# Lecture Notes: Binder Design Against Ribosomal Protein L18e

The target is 50S ribosomal protein L18e from the DPANN group of archaea, possibly one domain of it.

Target sequence: MKLRNFTDNSKKELILALKKQHVKDKKQLWLDLAKRLNKASRNMPAVNLKKIEQNTKENDIVIVAGKILSDGELSKKITLCSFNASESALDKIKEANCKYIGFDELMKLKKLNNVKIMA

Starting binder, 70 residues: HKMEEYKKIILELIERLGKFETPKEFYSIKSNIFSVFEKVEDEKMADELVEIFFDTYEKVEERLEKLENQ

This is the structural model for those sequences.
Amino acid sequence: MKLRNFTDNSKKELILALKKQHVKDKKQLWLDLAKRLNKASRNMPAVNLKKIEQNTKENDIVIVAGKILSDGELSKKITLCSFNASESALDKIKEANCKYIGFDELMKLKKLNNVKIMA
Amino acid sequence: HKMEEYKKIILELIERLGKFETPKEFYSIKSNIFSVFEKVEDEKMADELVEIFFDTYEKVEERLEKLENQ
């Protein structure tokens, strides 16, 4: 049996951290994200800013278990979290005054209202 | 030492989790495992045990789902 389950060590470390967070606070969100990242090792989801803008409201927290791409524009104040993002996408997120956070910061948030996982 | 006792308890519970017969038993054992995890202060030991727990969980997840849908 030969399977490519992970693309690098940082992905494996994140999956473990999400699993540990699930054990700690029992929130299904972390287990769901861990499963998505594990399945995405062969086909990582890629989501453009256009799709994010079309499917979000002001103050949403948007999580992509994959890569955020730069096509489109953001006009709403939202918080984005992803495993990866293109340089162009990060620039547009910053220029739109949106917040881009890592998973370690996401796991420390006390309130997780208006959370959406996009693929 | 207490950390070794917690490790032993968690490993025994994980083995029982893999041999569960009913969904009720599965969730009871999982709850006990998580409760003992709260007491594990050794980060490296916790990492190792979490990996073992989820390895077992993944092996039996399909069986659990089938039993829940009976």

Every structure and outcome below is computed by a model that judges the interface; none has been measured in a laboratory.

## E38D

The first edit shortens an acid on helix 2 of the binder, Glu38 to Asp. The edited design is superior by the score, and it becomes the working design. Glu38 has no steady contact with the target, and Asp38 only grazes target Lys24. The negative charge is kept and probably still suits this lysine-rich surface, but so slight a contact doesn't really explain the gain.

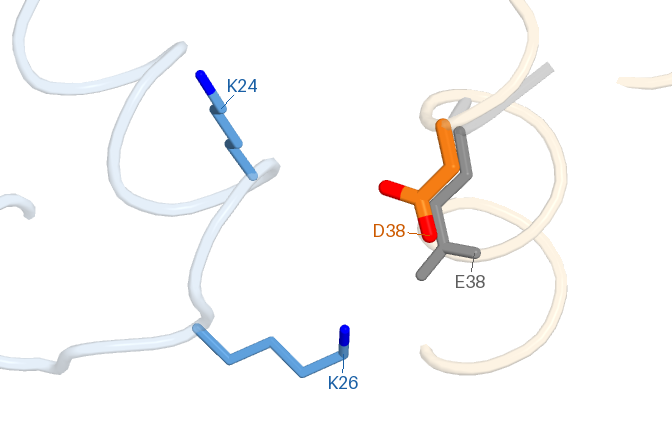
Close-up of E38D near target Lys24 and Lys26, with the old side chain in gray, the new one in orange and the target's residues in blue. Here and below, any dashes link polar atoms that lie close in one sampled model; the text counts only contacts that most of the models share.

## D38K, V50I, E58D

This step reverses the charge at binder position 38, adds a carbon at Val50 on helix 3, and shortens Glu58, also on helix 3. The trio is predicted to bind worse, so the working design stays as it was. Lys38 loses the light touch on target Lys24, and Asp58 loses a similar one on target Lys19. Ile50 keeps target Lys20 but gives up Leu16 and Lys19, while binder Tyr57 gains target Leu31. A positive charge at 38 facing a positive surface is a likely handicap, though the three edits can't be separated here.

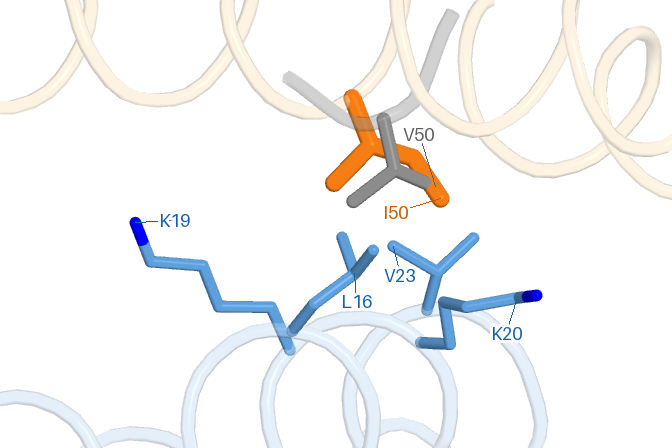
Close-up of V50I with target Leu16, Lys19, Lys20 and Val23.

## E43K, D47T, E51D

All three edits fall on helix 3 of the binder: Glu43 becomes Lys, Asp47 becomes Thr, and Glu51 becomes Asp. The variant underperforms in silico by a wide margin and is set aside. In the working design, Glu43 and Asp47 both form salt bridges with target Lys20, while Asp47 and Glu51 pack against target Leu16. The model finds no pose for the variant that it trusts, so its new contacts can't be read. Removing two negative charges beside one lysine plausibly hurts, but the blame can't be divided.

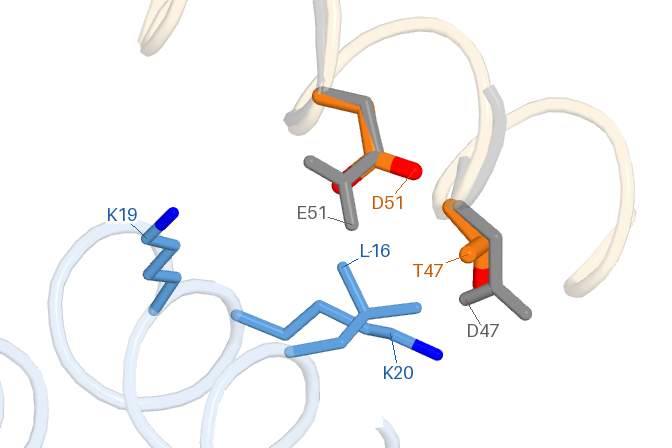
Close-up of D47T and E51D, laid onto the earlier design's pose, with target Leu16, Lys19 and Lys20.

## K30E, E51A, F54Q, E58Q

One edit is on helix 2 of the binder, Lys30 to Glu. The others are on helix 3: Glu51 to Ala, Phe54 to Gln, and Glu58 to Gln. Together they are much less likely to bind, by the model, and the working design is unchanged. Phe54 is the largest loss on paper, since it packs against target Lys19, Val23 and Leu31. Glu51 covers target Leu16, and the other two residues make only light contacts. With no reliable pose to inspect, the best inference is that polar Gln is a poor substitute for a greasy aromatic ring.

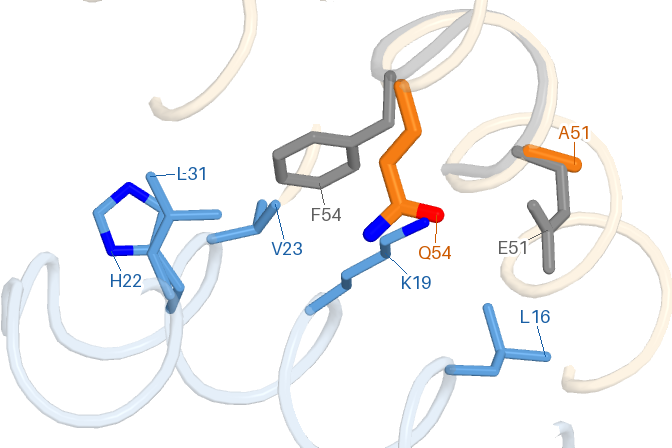
Close-up of F54Q and E51A, laid onto the earlier design's pose, with target Leu16, Lys19, His22, Val23 and Leu31.

## F34L

Here a single edit on helix 2 of the binder trades the aromatic Phe34 for the smaller Leu. The variant is far inferior by the score and isn't kept. Phe34 packs against target His22, Val23 and Lys26. Leu is still hydrophobic, so lost size or aromaticity may matter in this setting, but the variant's own contacts can't be placed with confidence.

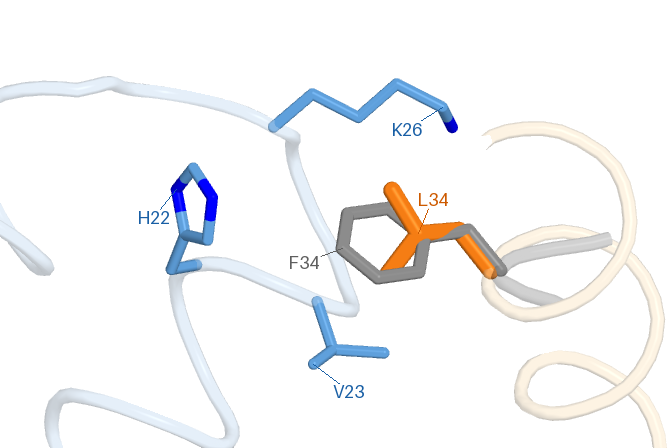
Close-up of F34L, laid onto the earlier design's pose, with target His22, Val23 and Lys26.

## K30Y, F37A, F54H, E58Q

On helix 2 of the binder, Lys30 becomes Tyr and Phe37 becomes Ala; on helix 3, Phe54 becomes His and Glu58 becomes Gln. This set is predicted to bind much worse, and the working design stands. Phe37 and Phe54 both pack on target Val23, and Phe54 also reaches Lys19 and Leu31. Again the model commits to no arrangement. Shrinking one hydrophobic side chain and making another more polar probably weakens the greasy patch, whatever the other two edits contribute.

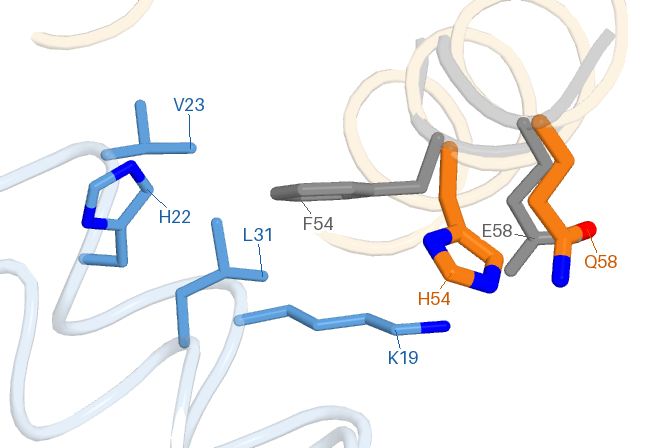
Close-up of F54H and E58Q, laid onto the earlier design's pose, with target Lys19, His22, Val23 and Leu31.

## K30Y, E58W, E61D

Lys30 on helix 2 of the binder becomes Tyr, while on helix 3 Glu58 becomes Trp and Glu61 becomes Asp. By the model, this combination is far less likely to bind, and it is dropped. Glu61 forms a salt bridge with target Lys35, and Glu58 lightly touches target Lys19. The variant's contacts are too uncertain to read. Trp removes a negative charge near a lysine, which may contribute, but the step doesn't isolate it.

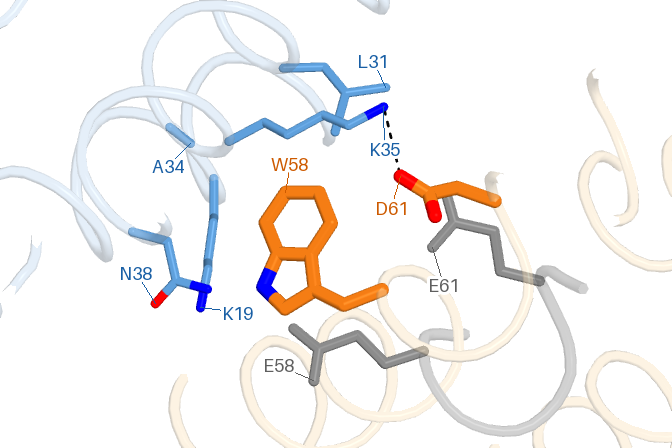
Close-up of E58W and E61D with target Lys19, Leu31, Ala34, Lys35 and Asn38.

## F34L, A46K, E51I

F34L returns on helix 2 of the binder, now joined by two edits on helix 3, Ala46 to Lys and Glu51 to Ile. This version outperforms the working design in silico, and all three edits are carried forward. Leu34 keeps target Val23 and Lys26 but loses His22, which binder Lys30 now packs against and hydrogen-bonds. Binder Asp38 gains a salt bridge with target Lys26. In exchange, Asp47 and Val50 leave target Leu16, and Ile51 only skims it. Lys46 makes no steady contact. The new polar contacts may compensate for the smaller Leu34; which partner edit makes it tolerable is unknown.

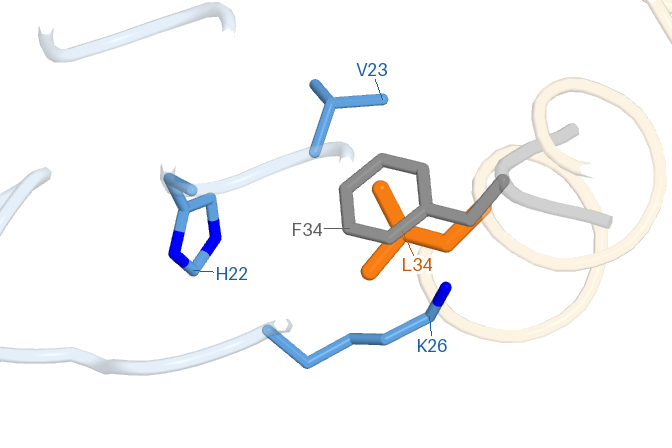
Close-up of F34L with target His22, Val23 and Lys26.

## F54I

A lone edit on helix 3 of the binder replaces Phe54 with the branched, non-aromatic Ile. It is far inferior by the score, so Phe54 stays. Ile54 still packs on target Lys19 and Leu31 but no longer on Val23. Elsewhere, binder Ile51 gains target Leu16, and Lys30 stops packing on target His22. Being hydrophobic is apparently not enough at 54; the size of the ring seems to count.

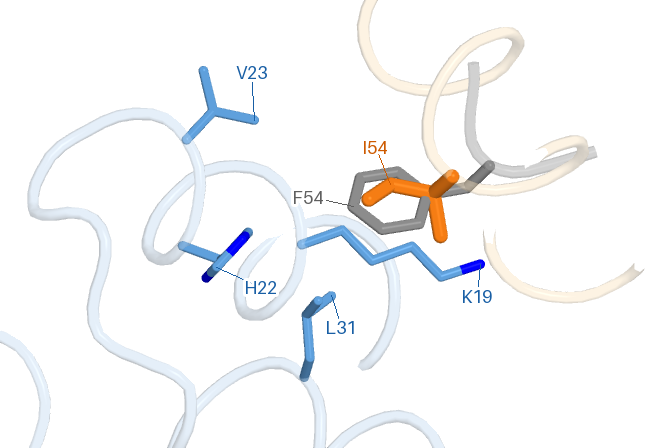
Close-up of F54I with target Lys19, His22, Val23 and Leu31.

## E43D, V50F, F54D, E61Q

Four edits line helix 3 of the binder: Glu43 to Asp, Val50 to Phe, Phe54 to Asp, and Glu61 to Gln. The result is predicted to bind far worse, and none is retained. Before the change, Glu43 and Glu61 hold salt bridges with target Lys20 and Lys35, Val50 packs on Lys20, and Phe54 covers Lys19, Val23 and Leu31. No dependable pose replaces these. Putting a charged Asp where Phe54 meets hydrophobic residues is a plausible weakness, though not an isolated one.

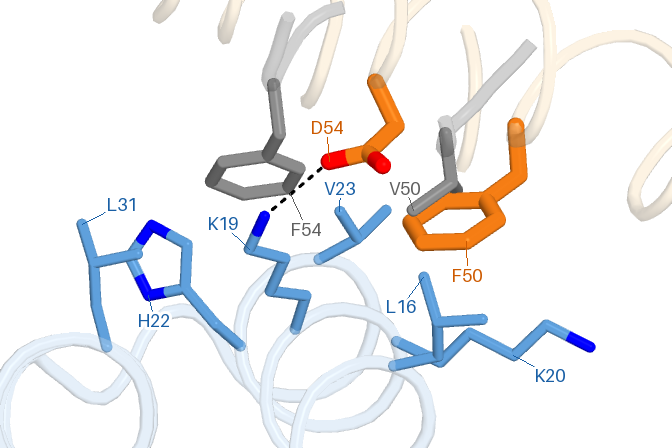
Close-up of V50F and F54D with target Leu16, Lys19, Lys20, His22, Val23 and Leu31.

## M3E, D55E, E58D

Met3 on helix 1 of the binder becomes Glu, and on helix 3 Asp55 becomes Glu and Glu58 becomes Asp. The score hardly moves, and the working design is kept. Positions 3 and 55 have no steady target contact before or after. Asp58 preserves the salt bridge that Glu58 makes with target Lys19, which fits the flat result: the charge survives the shorter side chain.

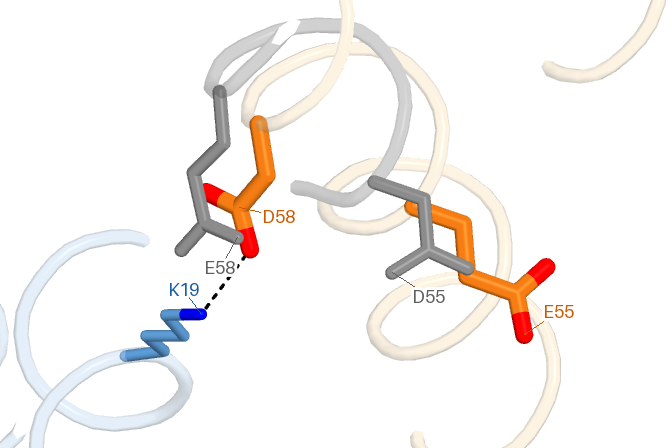
Close-up of E58D and D55E with target Lys19.

## L17M, E21P, E58D

E58D reappears, alongside Leu17 to Met on helix 1 of the binder and Glu21 to Pro in a loop. Once more the variant is about level with the working design, which remains in place. Neither 17 nor 21 touches the target steadily, and Asp58 again holds target Lys19. Binder Phe53 does lose its packing on target Val23, seemingly at little cost in the prediction.

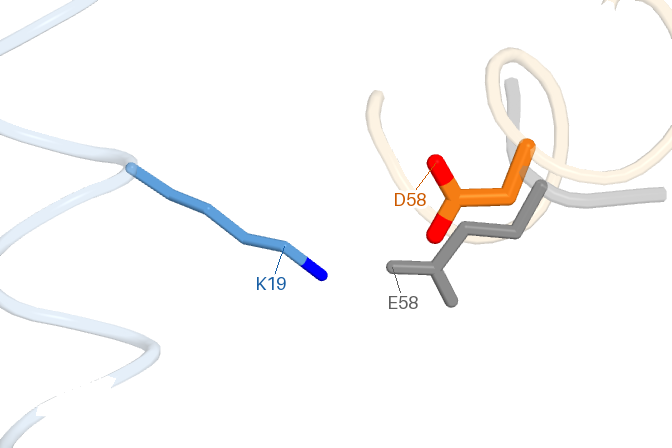
Close-up of E58D with target Lys19.

## L34S, I51K, E58Y, E65D

Leu34 on helix 2 of the binder becomes Ser, while on helix 3 Ile51 becomes Lys, Glu58 becomes Tyr, and Glu65 becomes Asp. The variant falls far behind in silico and is rejected. The side chain of Ser34 hydrogen-bonds to the backbone of target Val23 and still packs on Lys26, but it no longer packs on Val23. Tyr58 loses the salt bridge with target Lys19, leaving a faint touch. Asp38 also loses its salt bridge with target Lys26, and Asp47 its packing on Lys20. The drop fits the loss of charge pairing and greasy contact, in shares that can't be assigned.

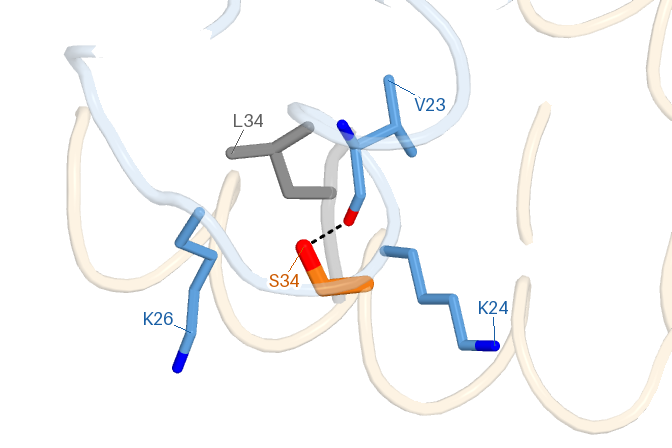
Close-up of L34S with target Val23, Lys24 and Lys26.

## L34S, D47E, I51L, E65H

L34S is tried again on helix 2 of the binder, now with Asp47 to Glu, Ile51 to Leu, and Glu65 to His on helix 3. By the model, binding is again much less likely, and the working design holds. Leu34 packs on target Val23 and Lys26, and Asp47 both packs on and forms a salt bridge with target Lys20. The variant has no pose firm enough to compare. Small, polar Ser is a reasonable suspect at 34, since D47E keeps its charge and I51L stays hydrophobic.

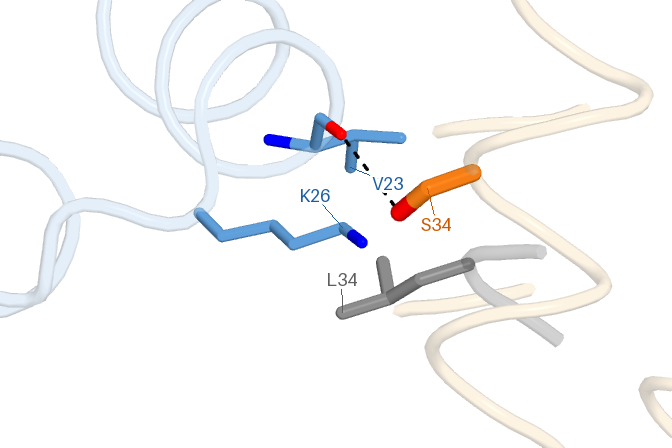
Close-up of L34S with target Val23 and Lys26.

## E25D, N32Q, E43K, V50I

On helix 2 of the binder, Glu25 becomes Asp and Asn32 becomes Gln; on helix 3, Glu43 becomes Lys and Val50 becomes Ile. The quartet is superior by the score, and all four edits join the working design. Positions 25 and 32 make no steady target contact. Ile50 keeps target Lys20 and adds Val23, a sensible benefit of a slightly larger hydrophobic side chain. Lys43, by contrast, swaps a salt bridge with target Lys20 for a like charge nearby, so the contacts don't explain why it is tolerated.

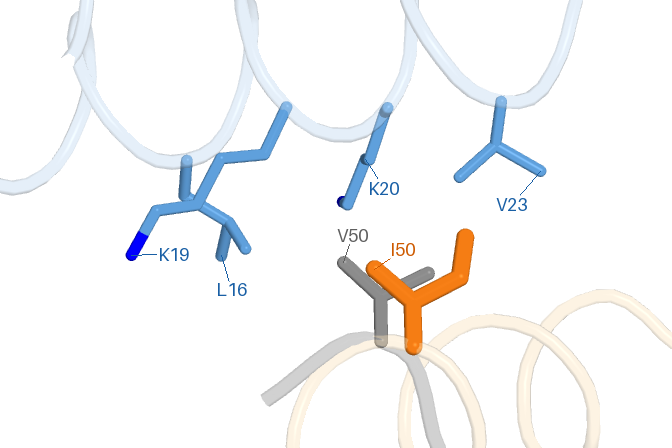
Close-up of V50I with target Leu16, Lys19, Lys20 and Val23.

## H1S

This edit turns His1, in the loop at the start of the binder, into Ser. The prediction is essentially unchanged, and His1 stays. Neither residue contacts the target steadily, which suits a neutral result. Binder Tyr57 loses its packing on target Leu31, a shift that the edit itself doesn't explain.

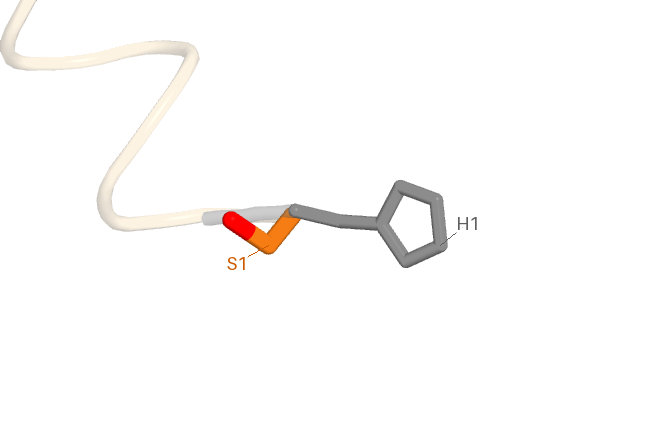
Close-up of H1S, with no target residue close enough to be drawn.

## E4M

Glu4, on helix 1 of the binder, becomes Met, exchanging a charge for a hydrophobic side chain. The two designs are nearly tied in silico, and the edit isn't adopted. Position 4 has no steady target contact in either version, so little change at the interface is expected.

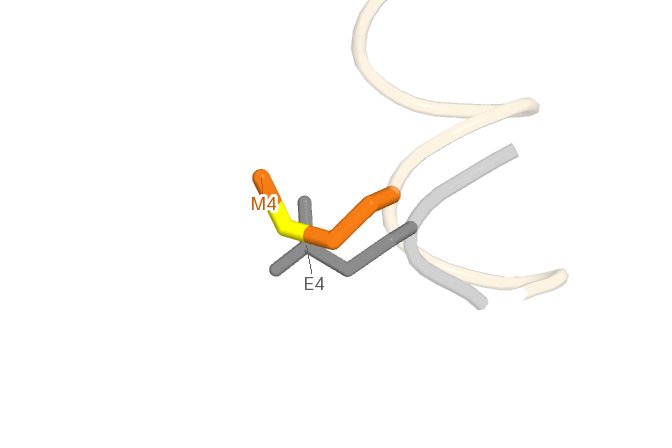
Close-up of E4M, with no target residue close enough to be drawn.

## The final design

The best design overall is the working design left by the step that adds E25D, N32Q, E43K and V50I. It also carries E38D, F34L, A46K and E51I, and is predicted to bind far better than the starting binder.

Final binder: HKMEEYKKIILELIERLGKFETPKDFYSIKSQILSVFDKVEDKKMKDELIIIFFDTYEKVEERLEKLENQ

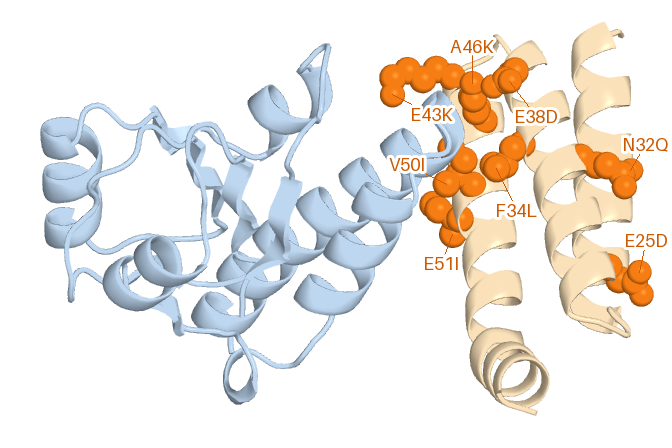
The whole final complex, with the target in pale blue, the binder in pale orange, and the side chains that differ from the start as orange spheres.

## What this target wants from a binder

The predictions favor a hydrophobic strip flanked by acids. Target Val23 and Leu31 form the greasy part, and binder positions 34, 37, 50, 53, 54 and 57 face it. Position 54 has the clearest demand: keep Phe, because Ile alone fares far worse, and Gln, His and Asp all appear in sets that fail badly. Position 34 depends on context. Leu does poorly by itself in an early design yet belongs to a successful set later, while both sets with Ser do poorly. Ile suits position 50 in the final setting, although an earlier set containing it loses.

Around the strip, target Lys19, Lys20, Lys26 and Lys35 favor acids at binder positions 58, 47, 38 and 61. At 58, Asp serves about as well as Glu in the later design, whereas Gln, Trp and Tyr occur only in losing sets. Keeping Asp47 and Glu61 is the cautious choice, since every set that alters them loses, though neither is tested alone. Position 43 is the exception: Lys is accepted in the final design despite target Lys20 nearby, so one charge clash need not be decisive.

Avoid polar or undersized side chains in the strip, and be wary of removing acids that pair with lysines. Edits far from the interface, such as those at positions 1 and 4, change the prediction little.